The binder covers a surface of YkuV, a thiol-disulfide oxidoreductase from Bacillota, that is made mostly of loops, with acidic side chains alongside exposed leucine, valine and tyrosine. The binder is a nanobody, and numbering runs sequentially along each chain rather than by an antibody scheme. All structures and outcomes here are computed predictions, with no affinity measurements behind them.

Target sequence: MRLGQQIPDFDTTCEWLNSEPLLIGDKPTCFHFWSISCVLCKQAMPHFINLCIEYKSKVQFISVHTPLSDTDNNLLEINKVVEEQELKVPIAVDHNESISDAFQVTYVPAYYVFDEFGKLRHIQRGKTNLNMLEKNILRMI

Starting design: QLQLVESGGGLVQAGGSMRLSCAASRNISDLLMGWHRQAPGKQRELVAKIRVRRTNYADSVKGRFTISRDNTKNTVYLQMNSLKVEDTAVYYCAATDFSRGEDYWGQGTQVTVSS

Structure prediction before any mutation:
């Protein structure tokens, strides 16, 4: 994806955890792509969760579980890791990879920040410095 | 490291068929595998890709080309049917490792479609 693009149309009929299928509203939205088999994704999770807690009233956070292999499609294992990591945001389980394909995701962890008009303003790949993710979130609110 | 070696290219008549193979140096079951092509004077373009449960095709090849994989042989295939002159290009095998953010490319194989 490129900066300034709209949130892609994506299939919301997949399995959802922590919520019913979401409709994108009129506030900034952060999409978080991750997998249970991704070591870097899990290492970044505590910092990501702190951002979710800090900004939940002003930003819609959505996590998308992106399978890297068929063994990642085990819903019981996904639930177990979600509980262990204390991830409480809405989670789309992208079993058929249609969501990650719509966003053109080729790396996890990845974060896509859209403004209140649904336009892409920031893409972050890799785990390490979520301070830049936070700075870009702050520009939206 | 991952090495990718393409084979099966060559000269074919328009309307004919050809199968490309890509042999990988390790297990590919956890990789995004794909075929790209570059015609003379054009940018490299995606032809087909295969993920865990999803395949995608360029509009220009839908219904004519089929990507498949055999993980037991660490091999990806591109079956090309109803070939057209505009399919003439160098075809590259590619792999993406989502967990490392790394792309790997083969050296390419020439496909030439004659009228």
């Amino acid at each position: 994806m490129r900066l300034g693009q709209q949130i892609p149309d994506f299939d919301t009929t997949c399995e959802w955890l922590n919520s019913e299928p979401l409709l994108i509203g009129d506030k900034p939205t952060c999409f978080h792509f991750w997998s249970i088999s991704c070591v870097l994704c899990k290492q970044a999770m505590p910092h990501f969760i702190n951002l979710c807690i800090e900004y939940k009233s002003k930003v819609q956070f959505i996590s998308v579980h992106t399978p890297l292999s068929d063994t990642d499609n085990n819903l019981l294992e996904i639930n177990k890791v979600v509980e262990e990591q204390e991830l409480k945001v809405p989670i789309a389980v992208d079993h058929n990879e249609s969501i990650s394909d719509a966003f053109q995701v080729t790396y996890v962890p990845a974060y896509y920040v859209f403004d209140e008009f649904g336009k892409l303003r920031h893409i972050q790949r890799g785990k390490t410095n979520l301070n830049m993710l936070e700075k870009n979130i702050l520009r939206m609110i | 490291q991952l090495q990718l070696v393409e084979s099966g290219g060559g000269l074919v008549q328009a309307g004919g068929s050809m199968r490309l193979s890509c042999a990988a140096s390790r297990n590919i079951s956890d990789l995004l595998m794909g075929w790209h092509r570059q015609a003379p004077g054009k940018q490299r373009e995606l032809v087909a890709k295969i993920r865990v449960r999803r395949t995608n095709y360029a509009d220009s090849v839908k219904g004519r080309f089929t990507i498949s994989r055999d993980n037991t042989k660490n091999t990806v295939y591109l079956q090309m049917n109803s070939l057209k002159v505009e399919d003439t290009a160098v075809y590259y095998c590619a792999a993406t490792d989502f967990s490392r953010g790394e792309d790997y490319w083969g050296q390419g194989t020439q496909v030439t479609v004659s009228s």

At the start, the binder's CDR2 loop makes salt bridges from K49 and R54 to target D101, from R51 to target E97, and from R53 to target D70. In CDR3, binder F98 rests against target L68, V105, T106 and Y107. Every replacement is made in the binder.

## Trial 1

Q: What does R53Y+G101Y do, putting a tyrosine in both CDR2 and CDR3?

A: It brings a large predicted loss. Binder R53 pairs with target D70 and touches target N73, while binder G101 only grazes target Y107. The variant cannot be placed reliably, and either lost charge or added bulk could be responsible.

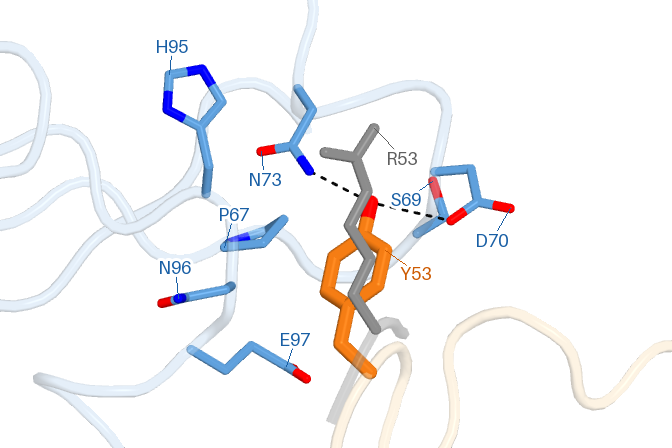
R53Y near target D70, N73 and E97, with the old side chain gray, the new one orange and target residues blue. These views use one predicted model apiece and draw its polar contacts as dashes; the discussion ignores those that don't recur across predictions.

## Trial 2

Q: How does R54L, in CDR2, fare?

A: The prediction is essentially unchanged, and the replacement is not kept. Leucine gives up the salt bridge to target D101 but still lies against target E97 and D101, keeping the backbone hydrogen bond to the former. The charge at binder position 54 appears dispensable.

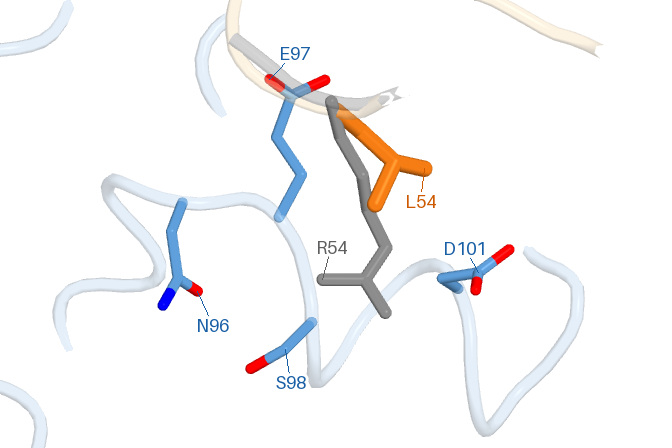
R54L beside target E97, S98 and D101.

## Trial 3

Q: What happens when G101M gives a CDR3 glycine a long side chain?

A: The modelled interface deteriorates. Methionine reaches target Y107, R125 and G126, where glycine made almost no contact, but binder K49 loses its salt bridge to target D101. The added contact may not make up for that.

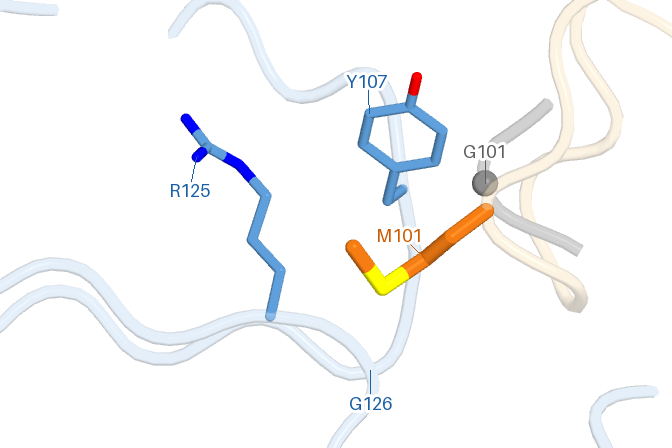
G101M with target Y107, R125 and G126.

## Trial 4

Q: What follows from D30N+R53G, which removes two charges?

A: The predicted loss is large, leaving no dependable binding arrangement. Binder D30, in CDR1, only brushes target L68, whereas glycine at 53 cannot replace the salt bridge to target D70. That makes R53G the likelier cause, though the pair does not isolate it.

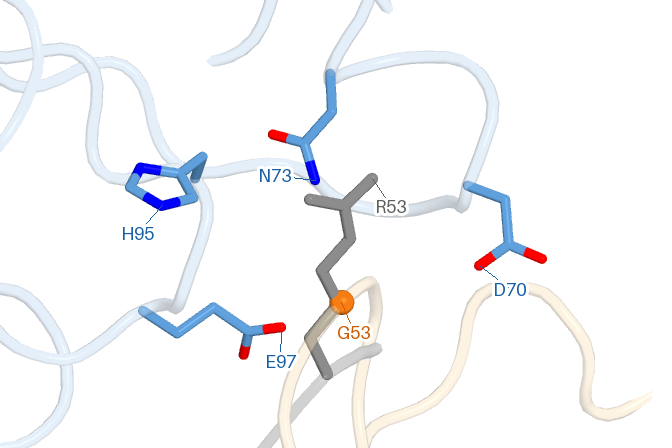
R53G near target D70, N73 and E97.

## Trial 5

Q: How does the design respond to R54I+F98W?

A: The modelled interface deteriorates sharply, and the binder's placement becomes uncertain. Isoleucine removes the charge facing target D101, and tryptophan enlarges the ring lying against target L68 and Y107. Crowding is plausible, but either replacement could contribute.

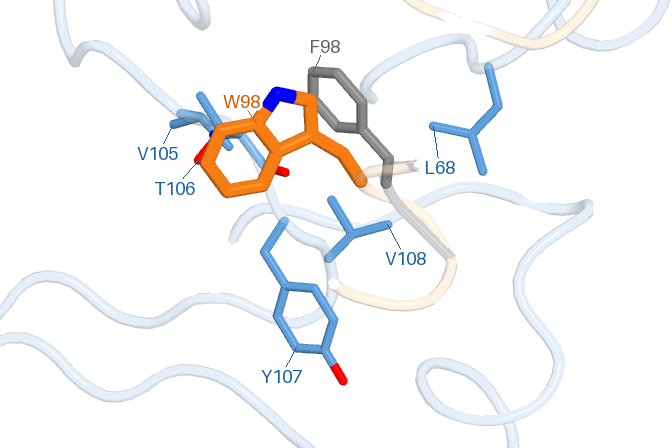
F98W laid onto the earlier design's pose, with target L68, T106, Y107 and V108.

## Trial 6

Q: What is the effect of R51N alone?

A: A large predicted loss follows, with no trustworthy model of the complex. Binder R51 forms a salt bridge with target E97 and a hydrogen bond with target S100. Asparagine is neutral and probably too short to stand in for it.

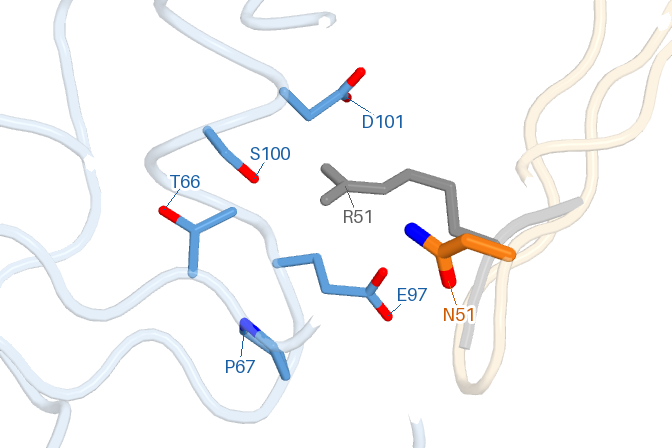
R51N overlaid on the earlier design's pose, near target E97, S100 and D101.

## Trial 7

Q: What comes of T96Y, in CDR3?

A: The result is a large predicted loss. Binder T96 hardly reaches target T106, and the variant has no reliable placement, so the contacts do not explain it. A big ring might disturb the loop's shape.

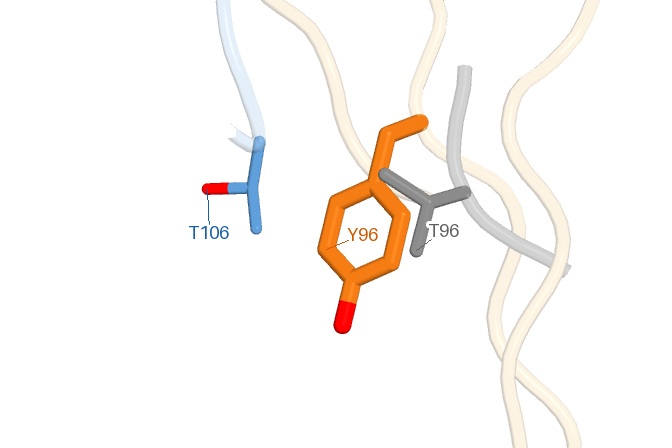
T96Y next to target T106.

## Trial 8

Q: What does F98R+G101M do in CDR3?

A: The modelled interface improves greatly, and this becomes the best design so far. Like phenylalanine, binder R98 touches target L68 and T106 and bonds backbone to backbone with target V108. It adds a salt bridge to target E97 and hydrogen bonds to the backbone of target P67 and L68. Binder M101 lies against target Y107 and R125. Meanwhile, binder R51 moves its salt bridge from target E97 to D101, which binder K49 releases.

Since G101M alone gives a predicted loss, F98R makes the difference, probably by satisfying polar groups that a phenyl ring cannot.

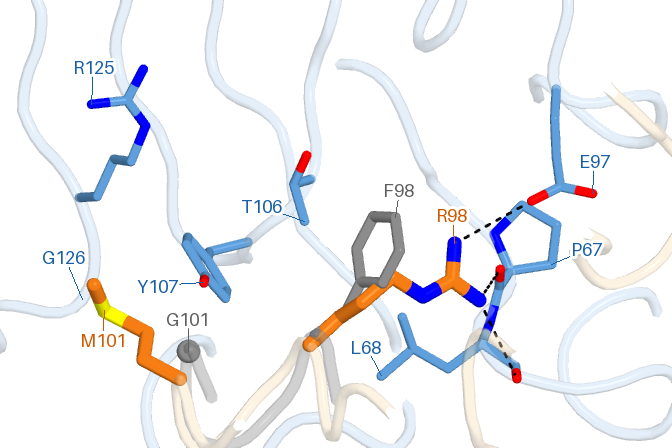
F98R+G101M with target P67, L68, E97, Y107 and R125.

## Trial 9

Q: How does R54L fare with F98R+G101M in place?

A: It gives a predicted gain and is carried forward. Leucine stays against target E97 and D101, dropping the salt bridge and the contacts with target N96 and S98. Binder R51 returns to target E97, touches target S100 and hydrogen-bonds to the backbone of target V105. The same replacement is neutral in trial 2, so its value seems to depend on context, perhaps on this repositioning of R51.

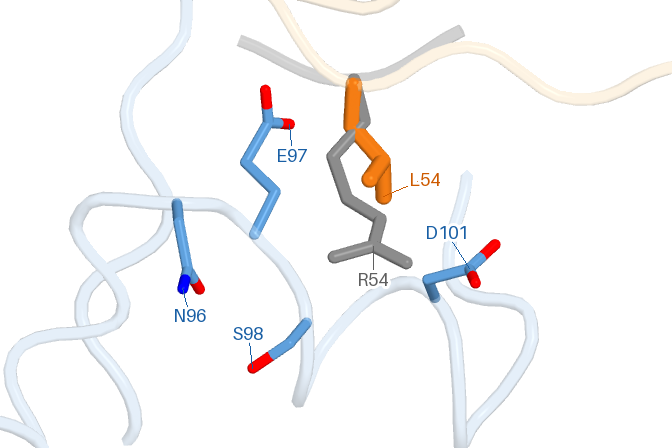
R54L among target N96, E97, S98 and D101.

## Trial 10

Q: What happens with L32H+D103Y, in CDR1 and CDR3?

A: The modelled interface deteriorates severely, and no convincing complex emerges. Binder L32 scarcely meets target T106, while binder D103 hydrogen-bonds to target Y107. Both positions receive rings, and their effects cannot be separated.

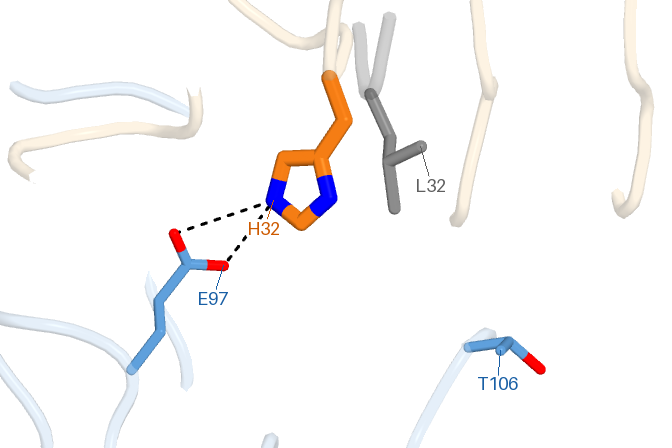
L32H near target E97 and T106.

## Trial 11

Q: What does R51W change?

A: It produces a large predicted loss. Tryptophan covers target E97, S100 and D101 but lacks arginine's salt bridge to E97 and its hydrogen bond to the backbone of target V105. Binder R98 also loses its bridge to target E97. Covering this acid without balancing its charge is probably costly.

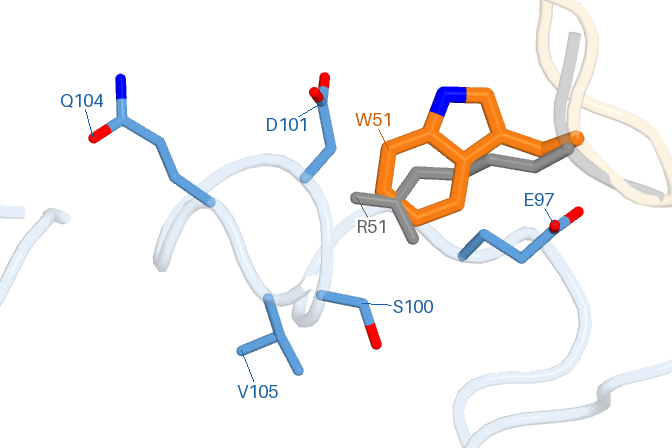
R51W with target E97, S100, D101 and V105.

## Trial 12

Q: How does T96I+D103E compare with the best design so far?

A: The modelled interface holds about level, and neither replacement is kept. Isoleucine keeps threonine's contact with target Y107 and adds target T106. Glutamate preserves aspartate's hydrogen bond to target Y107, suggesting some latitude in length.

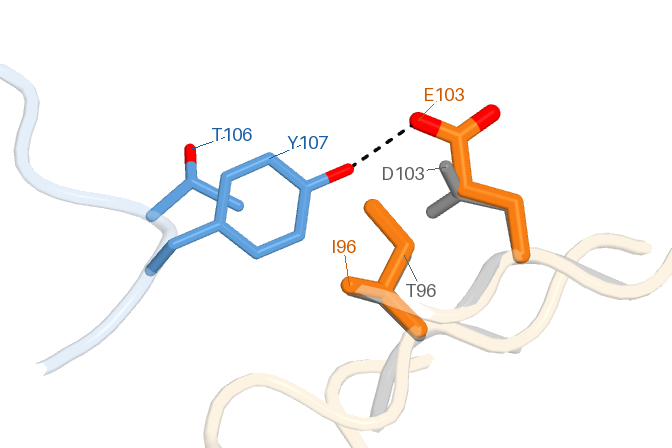
T96I+D103E beside target T106 and Y107.

## Trial 13

Q: What results from D30I+V52T?

A: The pair gives a predicted loss. Binder position 30 remains at the fringe of target L68 and S69. Threonine at 52 adds a hydrogen bond to target E97 but loses valine's packing against target P67, L68 and E97, and binder R51 loses its salt bridge. The contacts point toward V52T without proving it responsible.

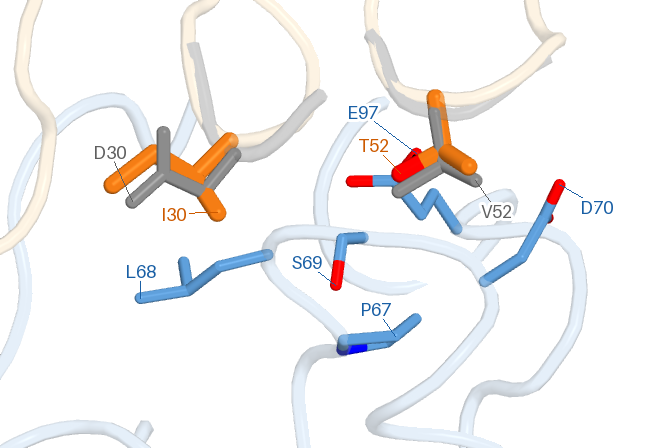
D30I+V52T with target P67, L68, S69 and E97.

## Trial 14

Q: What does T96I do by itself?

A: There is no appreciable predicted change, so threonine stays. Isoleucine again touches target T106 as well as Y107, and binder M101 reaches target G126. Extra contact here evidently adds little.

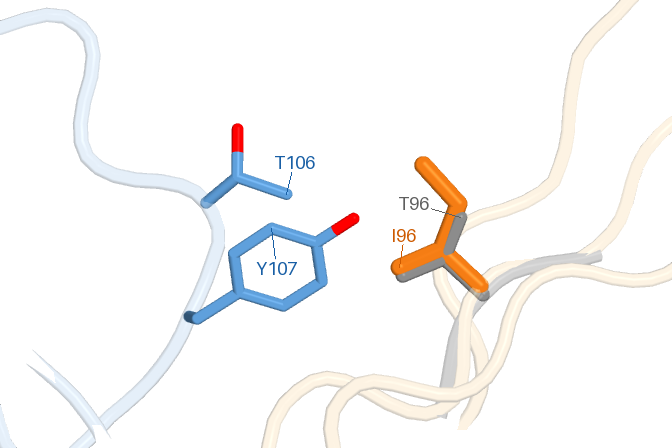
T96I against target T106 and Y107.

## Trial 15

Q: How does the design take R53N?

A: Its modelled interface deteriorates markedly. Asparagine trades the salt bridge to target D70 for contact with target N96 and backbone-mediated hydrogen bonds with target H95 and E97. Binder R51 also shifts from target E97 to D101. Neutral contacts seem a poor substitute for the charge pair, consistent with trials 1 and 4.

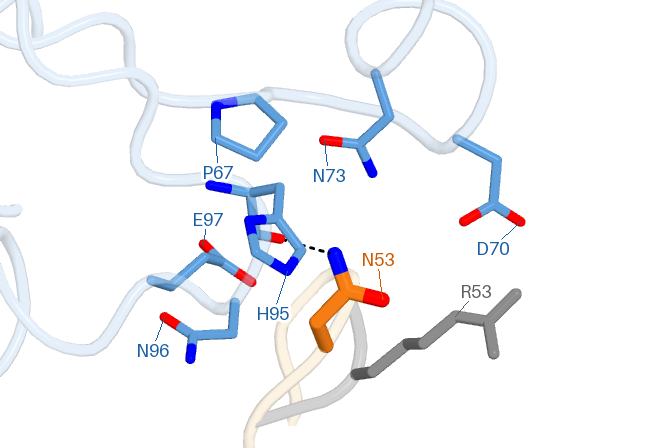
R53N near target D70, H95, N96 and E97.

## Trial 16

Q: What is the outcome of L54I+R98W?

A: It is a large predicted loss, with no credible placement of the binder. Isoleucine changes the branching against target E97 and D101, and tryptophan cannot reproduce binder R98's salt bridge to target E97. This pair alone cannot apportion the effect.

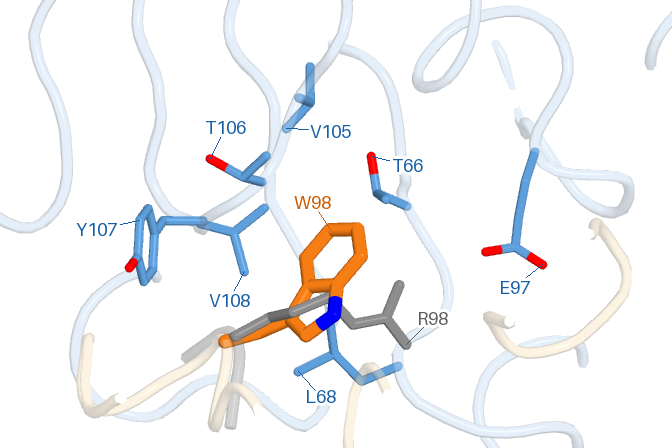
R98W with target L68, E97, T106 and V108.

## Trial 17

Q: What happens when D103N removes a CDR3 charge?

A: The prediction stays about the same, and aspartate is retained. Asparagine makes a hydrogen bond to target Y107 just as aspartate does, so the negative charge appears unnecessary.

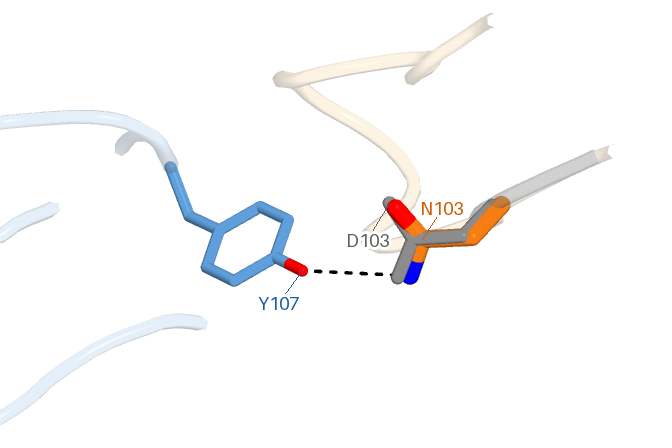
D103N beside target Y107.

## Trial 18

Q: What does R98W do on its own?

A: The modelled interface deteriorates steeply, and the binder again finds no reliable position. Arginine pairs with target E97 and hydrogen-bonds to the backbone of target L68, a combination that a rigid, neutral ring cannot offer. Because tryptophan also accompanies a large predicted loss when it replaces phenylalanine in trial 5, bulk may matter as well as charge.

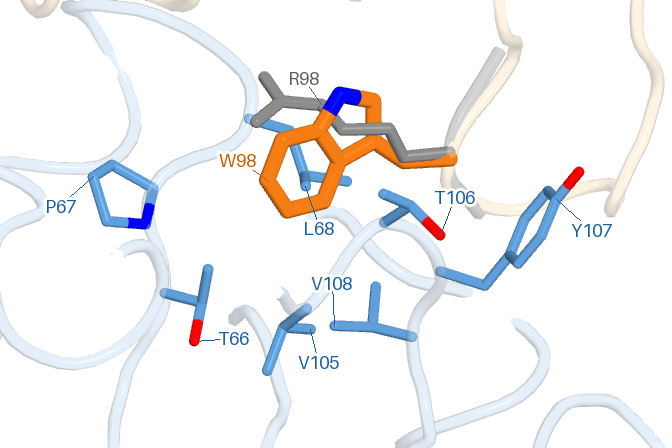
R98W among target P67, L68, T106 and Y107.

## The final design and what this target favors

The overall best design carries R54L+F98R+G101M. It shows a large predicted gain over the start, and its interface is modelled with confidence.

Final design: QLQLVESGGGLVQAGGSMRLSCAASRNISDLLMGWHRQAPGKQRELVAKIRVRLTNYADSVKGRFTISRDNTKNTVYLQMNSLKVEDTAVYYCAATDRSRMEDYWGQGTQVTVSS

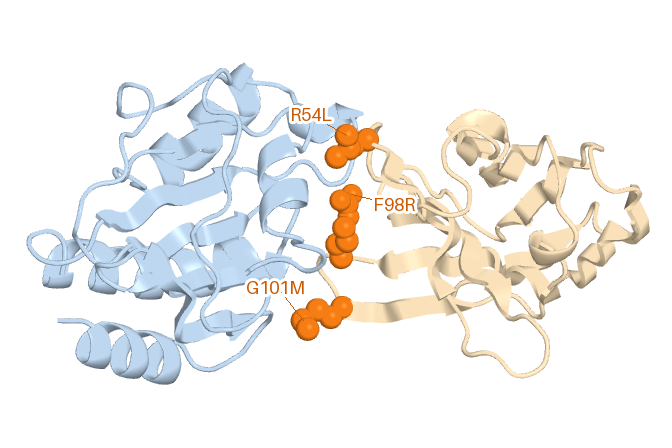
The whole final complex, with the target pale blue, the binder pale orange and the side chains that differ from the start as orange spheres.

The predictions favor arginine at binder positions 51, 53 and 98. R53 pairs with target D70, while R51 and R98 share target E97 and hydrogen-bond to the target's backbone. Nonpolar side chains complete the site: binder V52 against the target stretch from P67 to D70, and binder L54 against target E97 and D101, preferred once R98 and M101 are present. Binder M101 covers target Y107 and R125, though it shows no predicted benefit alone.

Near target Y107 the models allow some freedom, with threonine or isoleucine at binder position 96 and a modest hydrogen-bonding side chain at 103. They disfavor tyrosine at 96, tryptophan at 51 or 98, and asparagine at 51 or 53. Above all, they favor keeping long, positively charged side chains within reach of target D70 and E97.